Nanobody substitutions against an EthD domain-containing protein

An exposed strand poses an awkward chemical problem: its backbone wants precisely aligned hydrogen bonds, while its side chains here mix acidic glutamates with greasy leucines. The target was an EthD domain-containing protein from an Actinomycetes bacterium, and the binder was a nanobody. Nobody measured binding, so every structure and outcome here is a computed prediction.

Target sequence: MICFLSARRLKPGAFDDFRRAWEPERWPPEAIRAYHLSSPDDENLVVSFGLYEGGLADRERIRDGHGDDAGRLNRIADHVEETLLEGVFEVVEEVEPAGA

Starting nanobody: DVQLVESGGGLVQPGGSLRLSCAASGDIFEIKRMGWYRQAPGKQRELVATINDGGSTNYADSVKGRFTISRDNAKNTVYLQMNSLRPEDTAVYYCNALVSGYGDISLQYWGQGTLVTVSS

Predicted structure:
Amino acid sequence: MICFLSARRLKPGAFDDFRRAWEPERWPPEAIRAYHLSSPDDENLVVSFGLYEGGLADRERIRDGHGDDAGRLNRIADHVEETLLEGVFEVVEEVEPAGA
Amino acid sequence: DVQLVESGGGLVQPGGSLRLSCAASGDIFEIKRMGWYRQAPGKQRELVATINDGGSTNYADSVKGRFTISRDNAKNTVYLQMNSLRPEDTAVYYCNALVSGYGDISLQYWGQGTLVTVSS
């Protein structure tokens, strides 16, 4: 399982526009789920990440499975003040709470 | 470890020009984006300009047409050419970079800042 993650500070009030720009043309079959997280200390700070089946060796194919990535990144940039971190991560442990 | 060092700040008259430089050094595989931010006394830090590894630029509205960002990838250096300077441009200017050390993870780094004063 791998995770595509970005931590961004958006331009003030830009979440709805960012969210529309962020939407990919399609989702690859490896896609499990994605999240957008906001901060109570900075409403414009957004962490976005997606979880995908597969390994790090699959990352380019999985990324390409979203469609026109260059155009999408340009549209996202219009709503972003600052990017703090971005990358692909391997999920090394998934913890299931007791009582499932 | 990555370090960013700014230079080129100083005192200049309104209407004048300055060129800022920022050199990145350390464990650098790739620099995804470099940029300039500024902070005036009593104000929040604000974006001035960014340039990504493909050469695409983004400018704050307040500096469009007056400031130009460029980069020299061979030297891991970004420049900010500031023309038609105004008293409102007085601030500490900070270099910023999104840097990959080894592979797929990029982290943000900041310089120590260089003071620009625009005053008659």
């Amino acid at each position: 399982m791998i995770c595509f993650l970005s931590a961004r500070r958006l331009k003030p009030g830009a979440f709805d526009d960012f969210r529309r720009a962020w939407e990919p043309e399609r989702w690859p079959p490896e896609a499990i789920r994605a999240y957008h997280l906001s901060s109570p200390d900075d409403e414009n700070l957004v962490v976005s990440f997606g979880l995908y089946e597969g390994g790090l060796a699959d990352r380019e194919r999985i990324r390409d499975g979203h469609g026109d990535d260059a155009g999408r990144l340009n549209r996202i940039a219009d709503h972003v003040e600052e990017t703090l971190l971005e990358g692909v991560f391997e999920v090394v442990e998934e913890v299931e709470p007791a009582g499932a | 470890d990555v370090q960013l060092v700014e230079s080129g700040g100083g005192l200049v008259q309104p209407g004048g020009s300055l060129r800022l430089s920022c050199a990145a050094s350390g464990d650098i595989f790739e620099i995804k984006r470099m940029g300039w931010y500024r902070q005036a006394p009593g104000k929040q830090r604000e974006l001035v300009a960014t340039i990504n590894d493909g050469g695409s630029t983004n400018y704050a509205d307040s500096v469009k047409g007056r400031f130009t960002i460029s980069r020299d990838n061979a030297k891991n250096t970004v420049y900010l050419q500031m023309n038609s300077l105004r008293p409102e441009d007085t601030a500490v200017y900070y270099c910023n970079a999104l840097v990959s050390g080894y592979g797929d993870i990029s982290l943000q780094y900041w310089g120590q800042g260089t003071l620009v004063t625009v005053s008659s």

Numbering runs sequentially along each chain, without an antibody scheme. At the start, the binder's CDR3 loop lay along the target strand, making backbone hydrogen bonds with Leu84, Glu86 and Val88, while framework residues Tyr37 and Leu47 hydrogen-bonded to the target's Glu81. Each round made one substitution in the parent, meaning the best design so far.

Round 1 put tyrosine in place of the binder's Gln108, a CDR3 residue that hydrogen-bonded to the target's Glu82, rested against it and Leu84, and paired with the Leu84 backbone. Predicted binding weakened relative to the parent. The variant could not be placed reliably, but a rigid ring may fit poorly where a flexible amide had reached the acid.

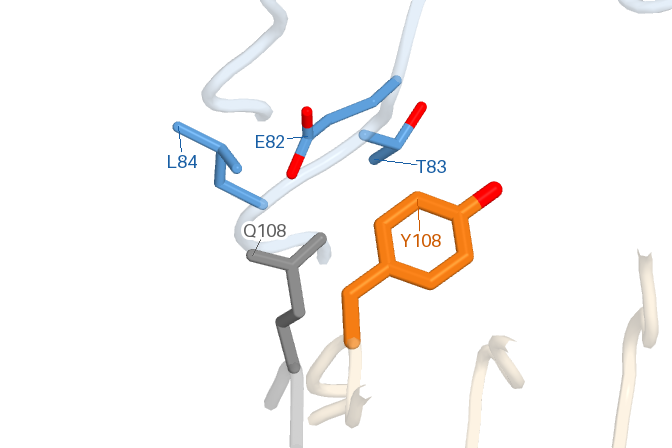
Tyrosine (orange) in place of Gln108 (gray), with target residues Glu82, Thr83 and Leu84 in blue. Here and below, any dashes link polar atoms that lie close in one sampled model; the text goes by what most predictions agree on, which may be fewer bonds.

Round 2 put tyrosine in place of Leu98, which sat in CDR3 against the target's Thr83 and Glu86. Computed affinity was lower than the parent's. No trustworthy arrangement emerged, so I can only infer that the long aromatic side chain did not reproduce leucine's compact fit.

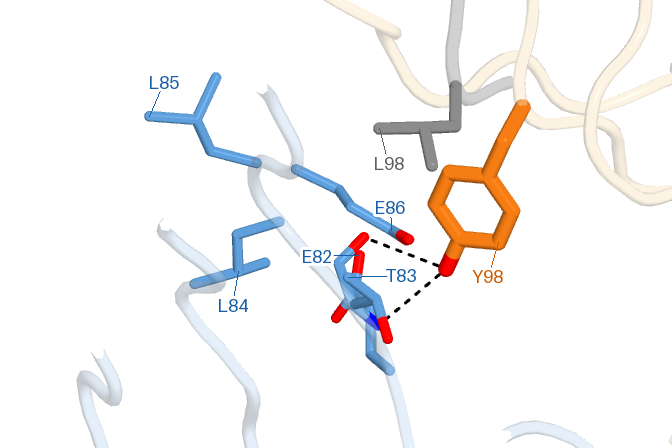
Tyrosine in place of Leu98, beside target residues Glu82 through Glu86.

Round 3 put asparagine in place of Ser106, the CDR3 residue whose backbone paired with the target's Glu86. Carrying it, the nanobody was predicted to be a weaker binder, and its position became uncertain. Asparagine can make the same backbone bond, so the cost may lie in its extra bulk or its different conformational preferences.

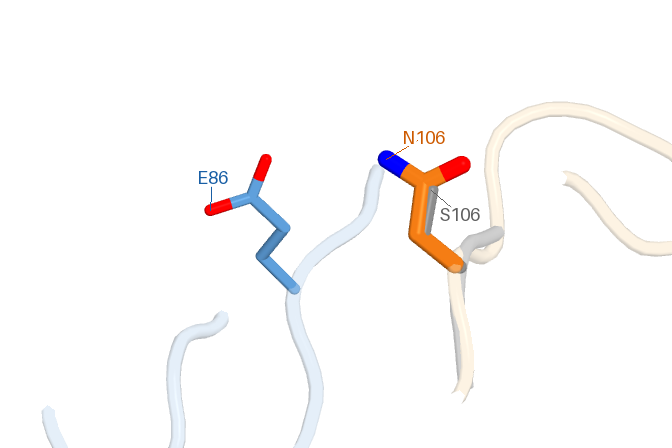
Asparagine in place of Ser106, with the target's Glu86.

Round 4 put asparagine in place of Leu98, the binder's contact with target Thr83 and Glu86. The modelled effect was a probable impairment, with no dependable binding geometry. Asparagine is branched like leucine but polar, which suggests that a roughly similar shape is not enough here.

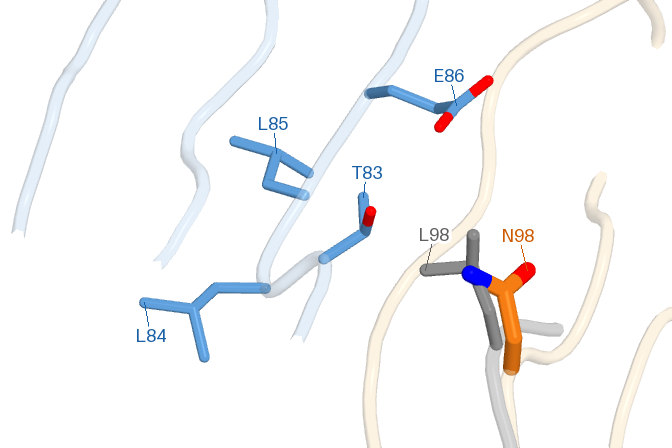
Asparagine in place of Leu98, facing target residues Thr83 through Glu86.

Round 5 put histidine in place of Gln108, the binder residue touching target Glu82 and Leu84. Binding was predicted to weaken, and the complex was left unresolved. Histidine can donate a hydrogen bond, but like tyrosine it holds its donor on a ring, perhaps at the wrong reach or angle for Glu82.

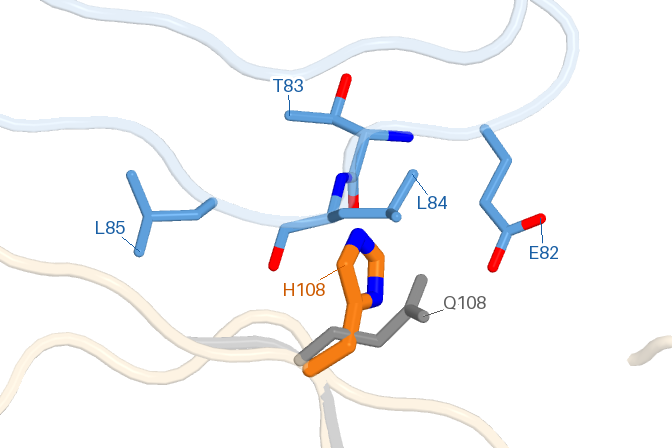
Histidine in place of Gln108, laid onto the earlier design's pose, with target residues Glu82 through Leu85.

Round 6 put glycine in place of Leu98, removing the side chain that lay against target Thr83 and Glu86. Expected affinity fell below the parent's, and no convincing placement was found. Glycine offers no side chain for packing and may also loosen the base of CDR3.

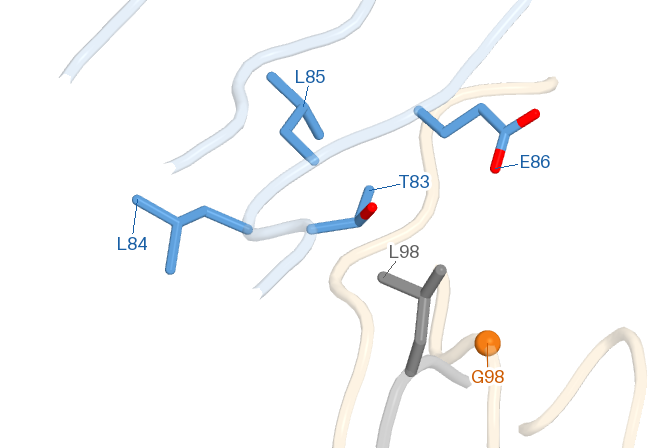
Glycine in place of Leu98, opposite target residues Thr83 through Glu86.

Round 7 put histidine in place of Leu98, again at the contact with target Thr83 and Glu86. This variant was computed to be a weaker binder, and its docking was uncertain. With aromatic, polar and minimal replacements all falling short, the simplest inference is that the position favors an aliphatic side chain of about leucine's size.

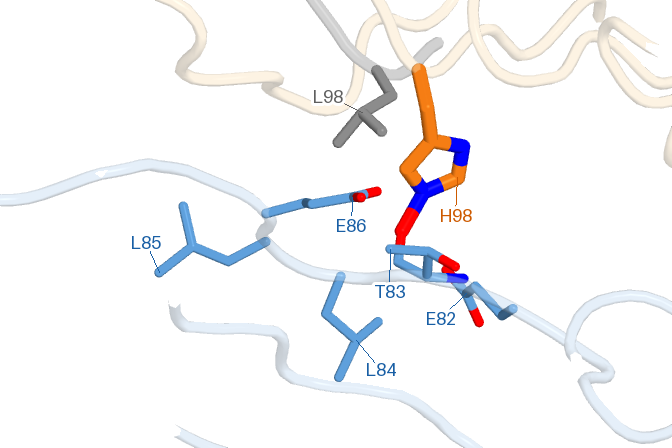
Histidine in place of Leu98, near target residues Glu82 through Glu86.

Round 8 put serine in place of Arg33, a CDR1 residue that only grazed the target's Thr83. The predicted effect was a large improvement, and this variant became the parent. Serine made no lasting contact itself, but the binder's Asn52 gained a hydrogen bond to target Asn74, and its Ile105 now lay against target Gly87. The long, charged arginine may have kept the surrounding surface from settling, even though a positive charge might seem suited to so acidic a strand.

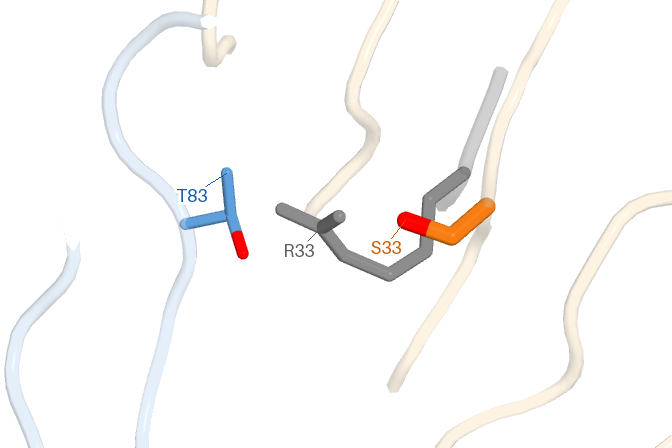
Serine in place of Arg33, with the target's Thr83.

Round 9 put methionine in place of Ser106, the backbone partner of target Glu86. Predicted binding weakened sharply relative to the new parent, and no reliable complex formed in the model. Methionine generally tolerates strands well, so limited room seems a better explanation than backbone preference alone.

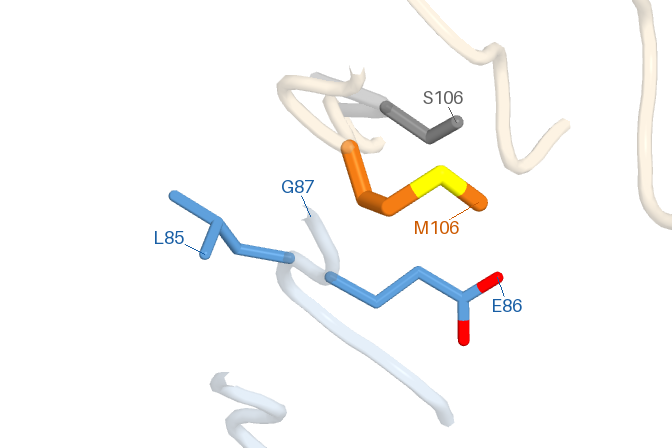
Methionine in place of Ser106, laid onto the earlier design's pose, with target residues Leu85, Glu86 and Gly87.

Round 10 put threonine in place of Gln108, which still hydrogen-bonded to target Glu82 and engaged Leu84. Computed affinity was far lower. Threonine kept the Leu84 contacts but bonded to the Thr83 backbone instead of Glu82. The binder also lost the packing of Tyr37 against Glu82 and of Ile105 against Gly87. Together with the ring substitutions, this suggests that glutamine's length and flexibility matter, and that another hydrogen bond nearby is no equivalent.

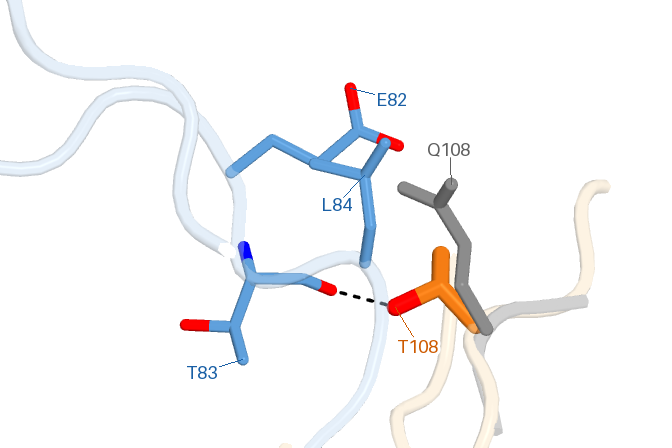
Threonine in place of Gln108, with target residues Glu82, Thr83 and Leu84.

Round 11 put aspartate in place of Ser106, across from the backbone of target Glu86. Carrying it, the nanobody was expected to be a much weaker binder, and it had no well-defined position. Repulsion from Glu86 could contribute, but neutral asparagine and methionine also lost ground, and what all three share is being larger than serine.

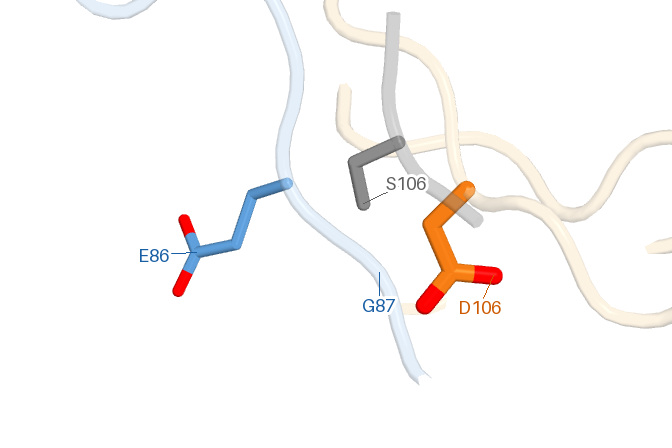
Aspartate in place of Ser106, with target residues Glu86 and Gly87.

Round 12 put aspartate in place of Asn52, the CDR2 residue that hydrogen-bonded to Asn74 on a target helix. The prediction was a probable impairment. Aspartate held no steady contact with the target. It keeps asparagine's shape but trades the amide's donor for a negative charge, so losing the Asn74 bond is the likely cause.

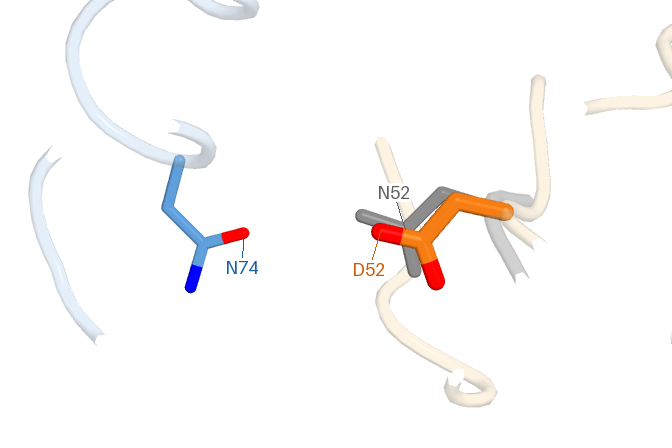
Aspartate in place of Asn52, with the target's Asn74.

Round 13 put tryptophan in place of Asp104, a CDR3 residue that formed a salt bridge with target Arg59, touched it and Val88, and paired with the Val88 backbone. Predicted binding improved, and the substitution joined Ser33 in the parent. Tryptophan kept the backbone bond and lay against the helical residues Leu56 and Arg59. An exposed salt bridge often earns little because water competes for both charges, so covering leucine and arginine with a broad ring plausibly paid more.

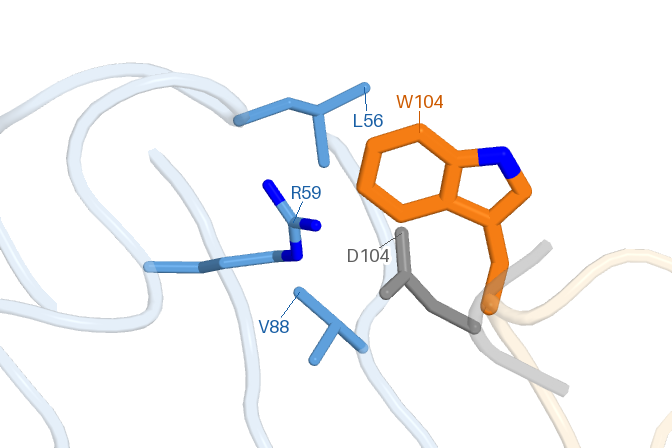
Tryptophan in place of Asp104, with target residues Leu56, Arg59 and Val88.

Round 14 put isoleucine in place of Leu107, which rested in CDR3 against the target's Leu85. Modelled affinity was similar, so the parent stayed. Isoleucine only brushed Leu84 and Leu85, and a salt bridge from the binder's Arg45 to target Glu82 disappeared. Those contacts look poorer and do not explain the tie, though the position evidently tolerated either isomer.

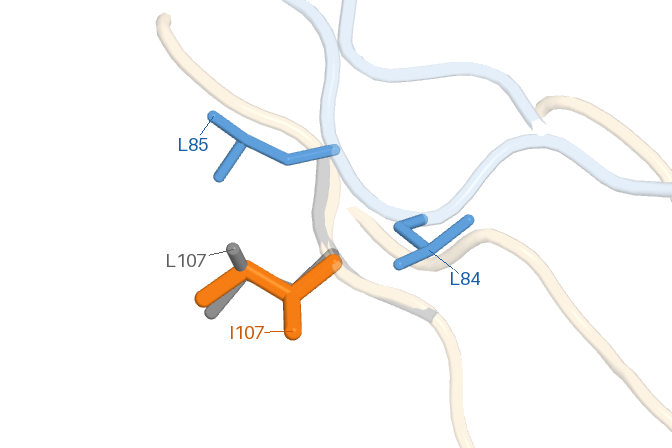
Isoleucine in place of Leu107, with target residues Leu84 and Leu85.

Round 15 put tyrosine in place of Asn52, the hydrogen-bond partner of target Asn74. The variant was predicted to be a weaker binder than the parent. Tyrosine leaned against the target's Ala77 instead, which apparently did not repay the lost bond. Both replacements here gave up Asn74, pointing to the neutral amide as the useful feature.

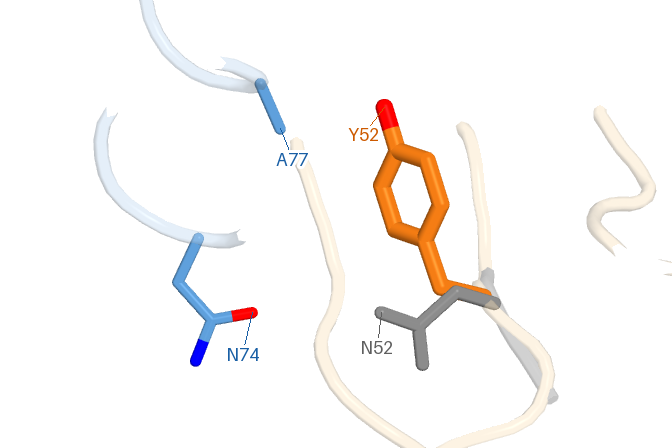
Tyrosine in place of Asn52, with target residues Asn74 and Ala77.

Round 16 put isoleucine in place of Ser33, which had no persistent target contact. The computed effect was a probable improvement, and the variant became the parent. Isoleucine made only glancing contact with the target's Thr83, as arginine once had, so the contacts do not account for the gain. Perhaps an uncharged, medium-sized side chain fills space or steadies the binder without arginine's long reach.

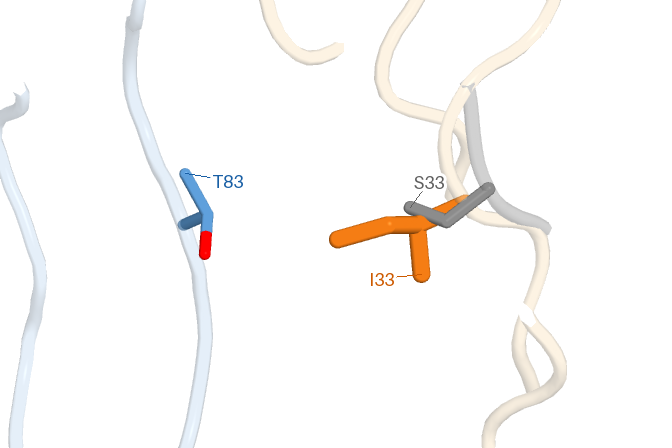
Isoleucine in place of Ser33, with the target's Thr83.

Round 17 put lysine in place of Asn58, a CDR2 residue hydrogen-bonded to the target's Lys11 and to the backbone of Ala77. Predicted binding was essentially unchanged, and the parent was kept. Lysine lay against Ala77 and formed a salt bridge with target Asp78. Meanwhile, the binder's Ser56 gained a hydrogen bond to Asn74, and its Trp104 gained packing with Val88. The new interactions seem to have roughly balanced those given up.

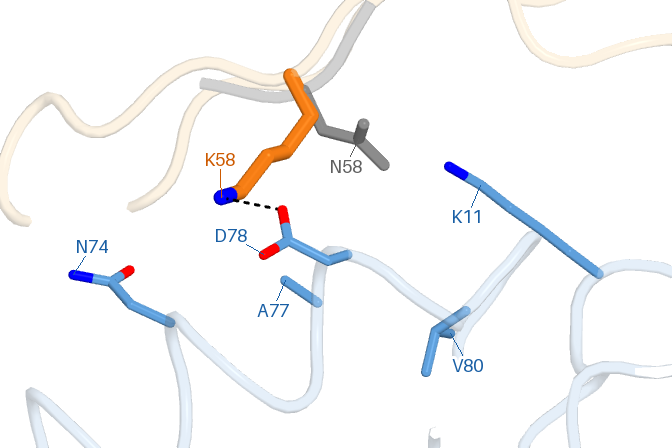
Lysine in place of Asn58, with target residues Lys11, Asn74, Ala77, Asp78 and Val80.

The best design overall came from round 16, with isoleucine in place of the original Arg33 and tryptophan in place of Asp104. It was predicted to bind far better than the starting nanobody, with a confidently modelled interface.

Final nanobody: DVQLVESGGGLVQPGGSLRLSCAASGDIFEIKIMGWYRQAPGKQRELVATINDGGSTNYADSVKGRFTISRDNAKNTVYLQMNSLRPEDTAVYYCNALVSGYGWISLQYWGQGTLVTVSS

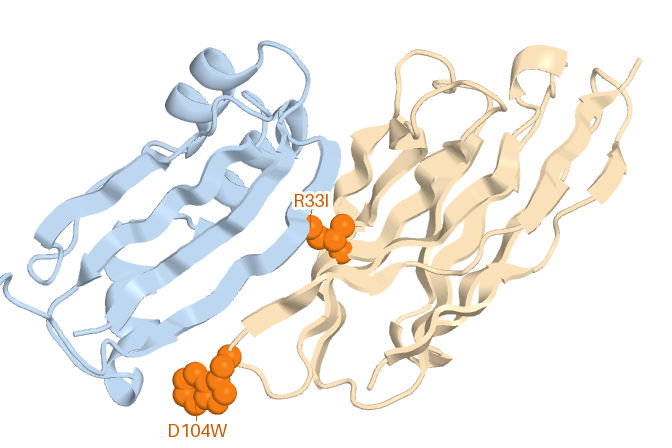
The final complex, with the target pale blue, the binder pale orange and the changed side chains, Ile33 and Trp104, as orange spheres.

For this target, the predictions favor a CDR3 that pairs its backbone with Leu84, Glu86 and Val88 through binder positions 108, 106 and 104. They favor glutamine at 108 to reach Glu82, a small serine at 106, leucine at 98 against Thr83 and Glu86, and a large aromatic at 104 over Leu56 and Arg59. Position 107 accepted leucine or isoleucine. Ile105 against target Gly87 and Phe89, and the framework bonds from Tyr37 and Leu47 to Glu81, also carried the interface, though these were never varied.

Outside CDR3, the predictions favor an uncharged residue at binder position 33, with isoleucine the best tried, and asparagine at 52 for the target's Asn74, while 58 accepted asparagine or lysine. They argue against arginine at 33, bulk at 106, rings or a short side chain at 108, aromatic, polar or glycine replacements at 98, and giving up the amide at 52.